A nanobody against a sulfatase-modifying factor enzyme domain-containing protein

The target was a sulfatase-modifying factor enzyme domain-containing protein from Planctomycetota, and the sequence used may represent a single domain.

Target sequence: MLVTDSIRFGHFHYDSFEAIPDFRSQRYLPTAASNIEMHKHANGYRARYDISAADFEAYLDGLWTQYGEHSAVERGGFMDEGQTVSPELFNHTFDGLNWTCPATAIVYYSPSEGDGGGATYYYDADAGLMFQRTGFW

Starting nanobody (VHH): EVQLVESGGGQVETGGSLRLSCQASGSLSSIHVLAWFRQRPGKEREFVATILQGYDLITYGSSVKGRFTISRDNAKSTVYLQMNSLKPEDTAVYYCYAKKNKEESWGQGTQVTVSS

Predicted complex (target, then binder):
Amino acid sequence: MLVTDSIRFGHFHYDSFEAIPDFRSQRYLPTAASNIEMHKHANGYRARYDISAADFEAYLDGLWTQYGEHSAVERGGFMDEGQTVSPELFNHTFDGLNWTCPATAIVYYSPSEGDGGGATYYYDADAGLMFQRTGFW
Amino acid sequence: EVQLVESGGGQVETGGSLRLSCQASGSLSSIHVLAWFRQRPGKEREFVATILQGYDLITYGSSVKGRFTISRDNAKSTVYLQMNSLKPEDTAVYYCYAKKNKEESWGQGTQVTVSS
Repeated sequence: MLVTDSIRFGHFHYDSFEAIPDFRSQRYLPTAASNIEMHKHANGYRARYDISAADFEAYLDGLWTQYGEHSAVERGGFMDEGQTVSPELFNHTFDGLNWTCPATAIVYYSPSEGDGGGATYYYDADAGLMFQRTGFW
Repeated sequence: EVQLVESGGGQVETGGSLRLSCQASGSLSSIHVLAWFRQRPGKEREFVATILQGYDLITYGSSVKGRFTISRDNAKSTVYLQMNSLKPEDTAVYYCYAKKNKEESWGQGTQVTVSS
């Protein structure tokens, strides 16, 4: 019997995806993610974790293959390929988390849910380091 | 269908600034994508700037990043493009774009001409 985790906000650390106790925090997070720092709030989370480029690419490709047809937003249609992170947007998105905007991170995003949810990924391939914002609903 | 009306185009010297406006016919909060595209002479329509509303994400084409800023005013149902440090290669017809679910809407376009 799965015990649904009570919604607890704040800062959490997980060694791996499998250590995460609740579905809300696993949503849009690649299963190969490790060394996960996560800040949970009522309508989503912001996370920093390690992942290889190959594992992230496979995860993102899988999301778009499975859910892309229902997405209100097309993959890659609204940015140049290889769009780099804006320091201003990064600092706003991750305000208060003491995370430094990576110089070389590339922006990606998930398929959208009908009226809401989705994830934005800022991936530093040289460091194998991801910064992610996920919104629900 | 969302109706979009652009304004603010015109002629400006290199290094100058212009602010484009796009009035939408309804609430912006129901629109998934708000964007500006442009079509330069002899070129295909290209992405300039986007607000991906569900992702809290703003993106820019590489040729305009750092010079152009997209923004919105929900109370006025208006999307803006602030264009600074304009160059002759920015000369184009600029189009406002909105996507609500699968329905795309385009404005009629506004001409921006940047003289040497």

The site combined a loop carrying Ala72, Phe78 and Met79, strands bearing Val107, Tyr109, Thr120 and Arg133, and a glycine-rich loop following Ser110. Both chains are numbered sequentially, without an antibody numbering scheme. All structures and binding outcomes here are predictions, with no measured affinities behind them. Each variant carried one substitution and was compared with the template, the best design up to that point.

1. With arginine in place of Leu57 in the nanobody's CDR2, computed binding went down sharply. Leucine had rested against the target's Val107 and Thr120, and the variant could not be placed reliably. A long, charged side chain probably suited this largely nonpolar patch poorly.

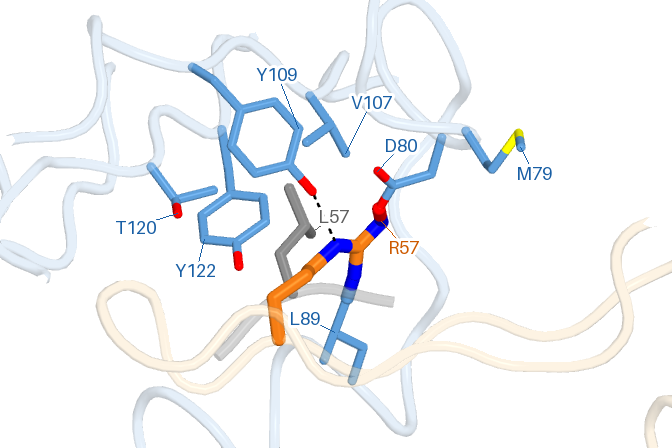
Arginine in place of Leu57 near the target's Val107 and Thr120, with the old side chain gray, the new one orange and target residues blue. These views use one predicted model apiece and draw its polar contacts as dashes; the description keeps to bonds found in a majority of the models.

2. Threonine in place of Asn101 in CDR3 was predicted to bind far more weakly. Asparagine had only grazed the target's Ala72 and Gly114, yet the variant had no dependable binding orientation. Such marginal contacts did not explain the loss.

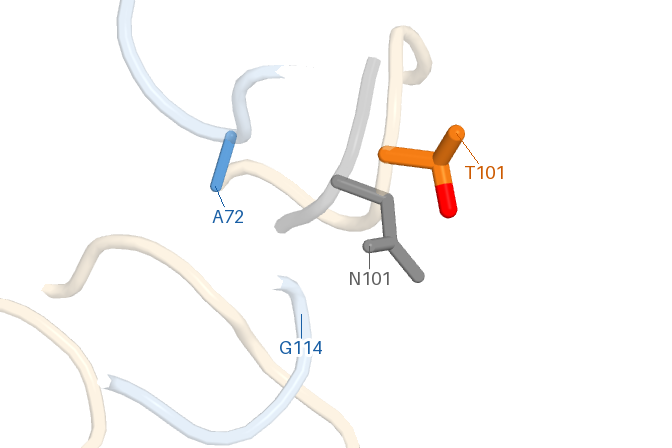
Threonine in place of Asn101, with the target's Ala72 and Gly114.

3. Isoleucine in place of Asp56 in CDR2 was expected to reduce affinity greatly. Aspartate had lain against the target's Arg133, whereas the variant's position was uncertain. No salt bridge had been modelled, but a negative charge beside the arginine may still have helped.

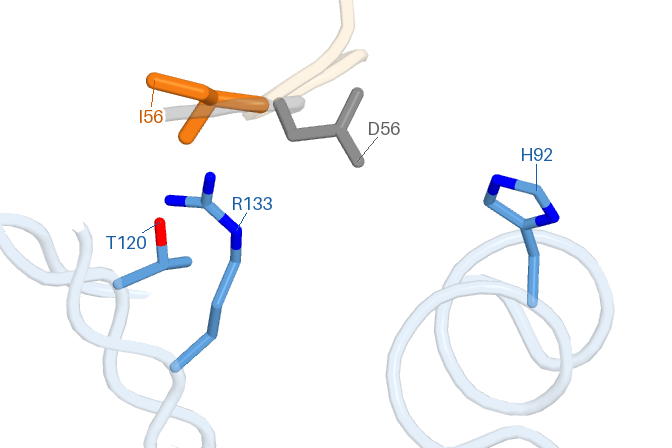
Isoleucine in place of Asp56, overlaid on the template's pose, near the target's Arg133.

4. Computed binding fell steeply with arginine in place of Thr59 in CDR2. Threonine had hydrogen-bonded to the backbone of the target's Phe78 and touched Met79. No reliable complex emerged for arginine, which may have been too bulky for this spot.

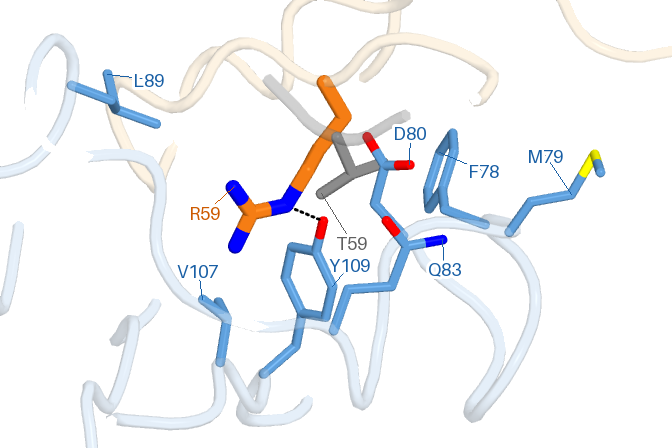
Arginine in place of Thr59, with target residues including Phe78 and Met79.

5. The variant with lysine in place of Tyr55 in CDR2 was predicted to bind much more weakly. Tyrosine had fitted against the target's Val73, Tyr109, Ser110, Ser112, Gly118 and Ala119, hydrogen-bonding to the backbone of Ser110, Pro111 and Ser112, while its own backbone bonded to Thr120. Lysine gave no trustworthy pose, and a flexible, charged chain was presumably a poor occupant of this pocket.

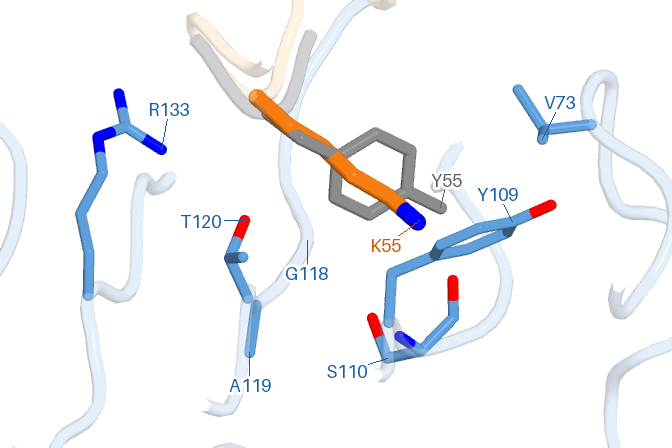
Lysine in place of Tyr55, overlaid on the template's pose, near the target's Tyr109, Ser110 and Ala119.

6. Aspartate in place of Lys102 in CDR3 was expected to reduce affinity. Lysine had hydrogen-bonded to the backbone of the target's Glu69 and Ser71, and the variant's placement was doubtful. Aspartate, short and negatively charged, could not be expected to donate such bonds to backbone carbonyls.

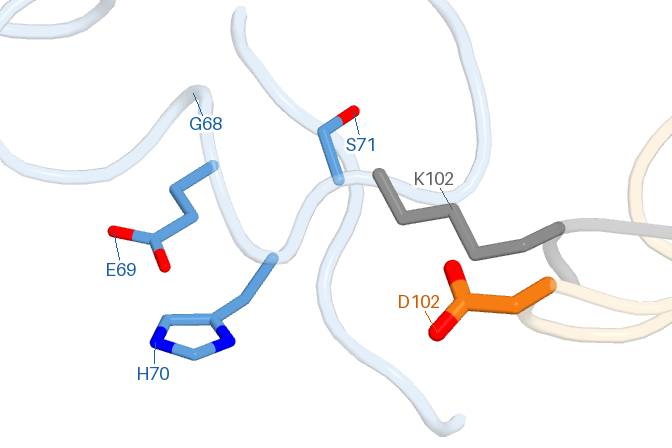
Aspartate in place of Lys102, with the target's Glu69, His70 and Ser71.

7. Leucine in place of Tyr55 left computed binding essentially unchanged. It kept the packing against the target's Tyr109, Gly118 and Ala119 and the backbone bond to Thr120, but gave up tyrosine's other contacts. The nanobody's His32 newly reached the target's Gly114. Nonpolar packing apparently could suffice here without side-chain hydrogen bonds. The template retained tyrosine.

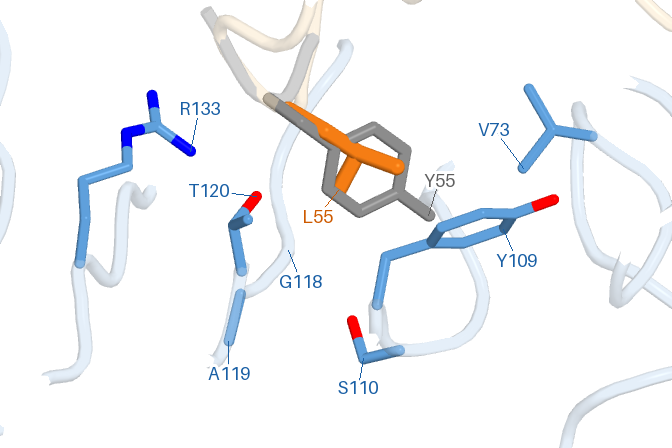
Leucine in place of Tyr55, near the target's Tyr109, Gly118 and Ala119.

8. With valine in place of Asn101, the nanobody was predicted to bind far more weakly. Asparagine's faint contact with the target's Ala72 and Gly114 gave way to an unresolved pose. Valine and threonine both branch close to the backbone, so CDR3 shape may have mattered more than direct contact.

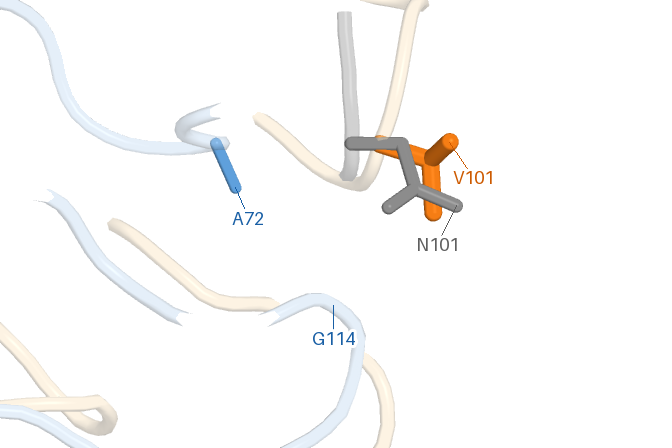
Valine in place of Asn101, overlaid on the template's pose, beside the target's Ala72 and Gly114.

9. Lysine in place of Leu57 sent computed binding down a long way. Where leucine had covered the target's Val107 and Thr120, no convincing arrangement was found. As with arginine, the likely cost was a charge on a surface better matched by hydrocarbon.

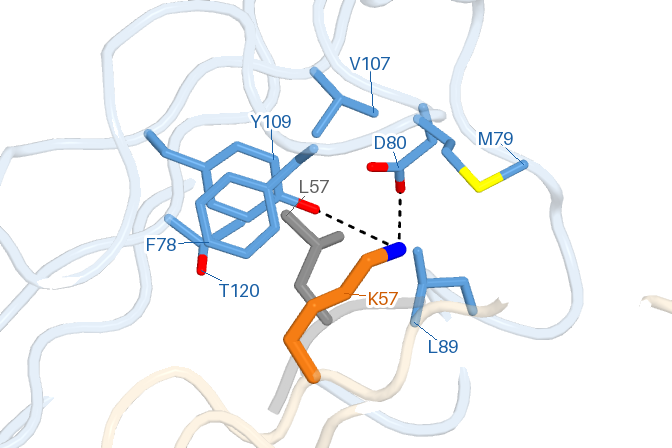
Lysine in place of Leu57, near the target's Val107, Tyr109 and Thr120.

10. A large reduction in affinity was expected for alanine in place of Tyr97 in CDR3. Tyrosine had joined the nanobody's Val33, Phe37 and Phe47 around the target's Phe78, and without it the complex was poorly defined. A methyl group probably left a gap in this aromatic cluster.

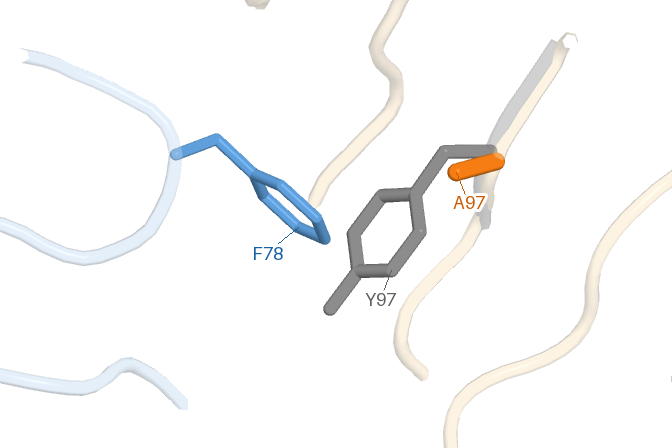
Alanine in place of Tyr97, with the target's Phe78.

11. With glycine in place of Thr50 in CDR2, computed binding went up. Threonine had pressed on the target's Phe78, whereas glycine only brushed Met79. The nanobody's Leu52 left Phe78 for the target's Val73 and Met79. The nanobody's Thr59 lost its hydrogen bond to Phe78, and its Ser62 lost a backbone bond to the target's Asp80. Removing the side chain may have allowed better nonpolar packing that outweighed those losses. This variant became the template.

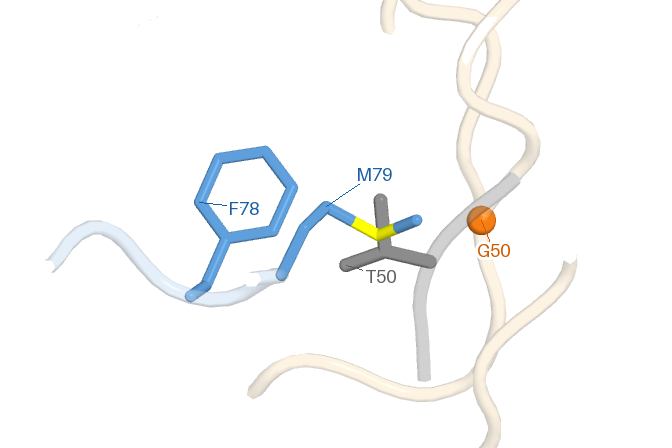
Glycine in place of Thr50, with the target's Phe78 and Met79.

12. Glutamate in place of Tyr55, on the Gly50 template, was expected to reduce affinity severely. Tyrosine's packing and hydrogen bonds around the target's Tyr109 and Ser110 gave way to an unreliable model. Together with lysine, this suggested that the pocket disfavored either charge.

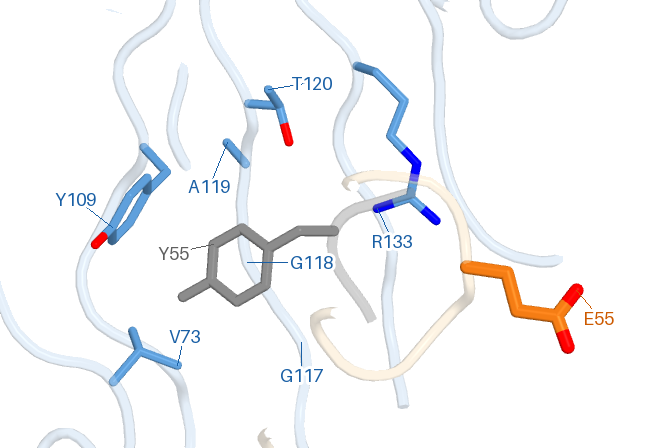
Glutamate in place of Tyr55, overlaid on the template's pose, near the target's Tyr109, Gly118 and Ala119.

13. The variant with histidine in place of Tyr55 was predicted to bind more tightly. Histidine still packed against the target's Tyr109, Ser112, Gly118 and Ala119 and kept the bonds to Ser110 and Thr120, though it lost Val73 and the bonds to Pro111 and Ser112. The nanobody's His32 gained a hydrogen bond to the backbone of the target's Glu113. The smaller ring may have preserved the useful packing while letting neighboring loops settle. The template now carried Gly50 and His55.

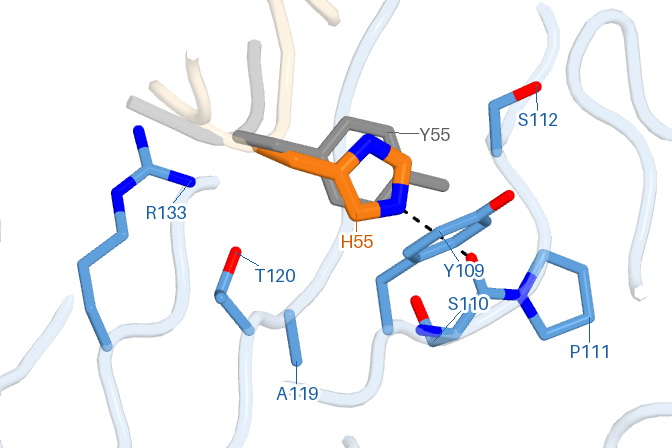
Histidine in place of Tyr55, near the target's Tyr109, Ser110, Ser112 and Ala119.

14. Computed binding went down with proline in place of Asn101. Proline made firmer contact with the target's Ala72 than asparagine had, but the nanobody's neighboring Lys102 lost its hydrogen bonds to the target's Glu69 and Ser71. Like threonine and valine, proline restricts the backbone, and it may have disturbed the loop presenting that lysine.

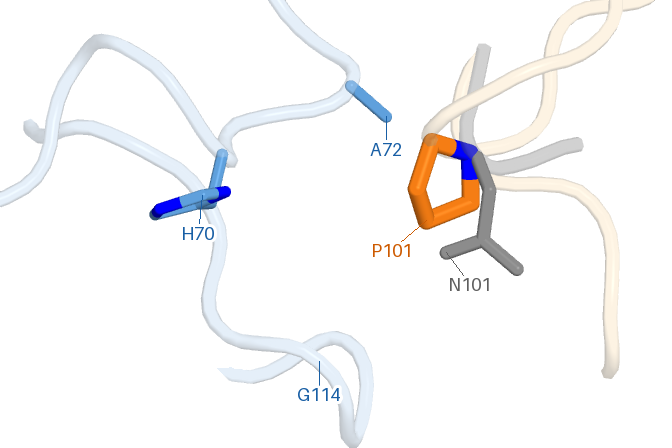
Proline in place of Asn101, with the target's His70, Ala72 and Gly114.

15. Asparagine in place of His55 was expected to reduce affinity markedly. It kept contact with the target's Tyr109 and the backbone bond to Thr120, and hydrogen-bonded to Ala119 instead of Ser110. Packing against Ser112, Gly118 and Ala119 disappeared, and the nanobody's Leu57 lost touch with Thr120. A small polar amide seemingly could not fill the pocket as a ring or leucine had.

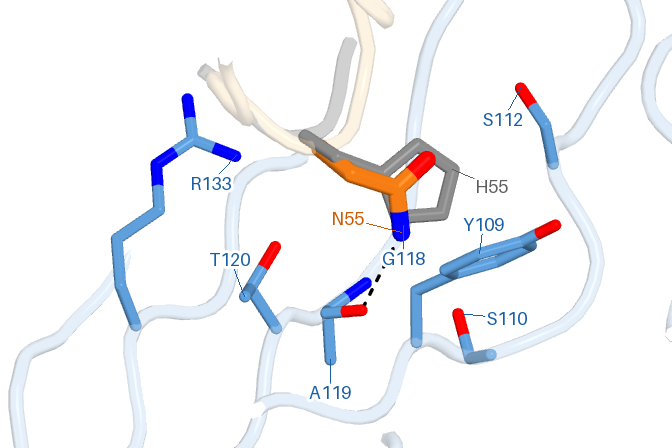
Asparagine in place of His55, near the target's Tyr109, Ser110, Ala119 and Thr120.

The best design carried glycine in place of Thr50 and histidine in place of Tyr55. It was predicted to bind far more tightly than the starting nanobody, although confidence in its modelled interface was only moderate.

Final sequence: EVQLVESGGGQVETGGSLRLSCQASGSLSSIHVLAWFRQRPGKEREFVAGILQGHDLITYGSSVKGRFTISRDNAKSTVYLQMNSLKPEDTAVYYCYAKKNKEESWGQGTQVTVSS

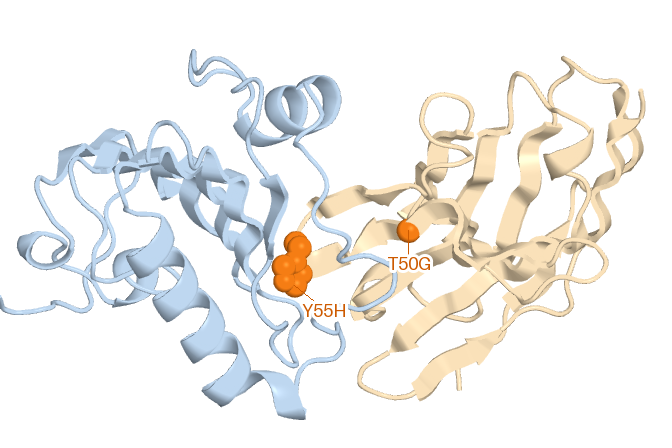
The whole final complex, with the target pale blue, the nanobody pale orange and side chains differing from the start as orange spheres.

The predictions favored a nonpolar, aromatic enclosure for the target's Phe78, supplied by the nanobody's Val33, Phe37, Phe47 and Tyr97, with glycine at nearby position 50. Against the target's Tyr109, Gly118 and Ala119, they favored an uncharged residue with enough packing surface at position 55: histidine did best, and leucine matched tyrosine. They also favored Leu57 over the target's Val107 and Thr120, Asp56 beside its Arg133, and Lys102 reaching the backbone of its Glu69 and Ser71, preceded by Asn101. In the final model the nanobody's Lys99 formed a salt bridge with the target's Glu74, though no variant tested it. The predictions disfavored lysine, glutamate or asparagine at 55, isoleucine at 56, positive charge at 57, arginine at 59, alanine at 97, backbone-restricting residues at 101 and charge reversal at 102.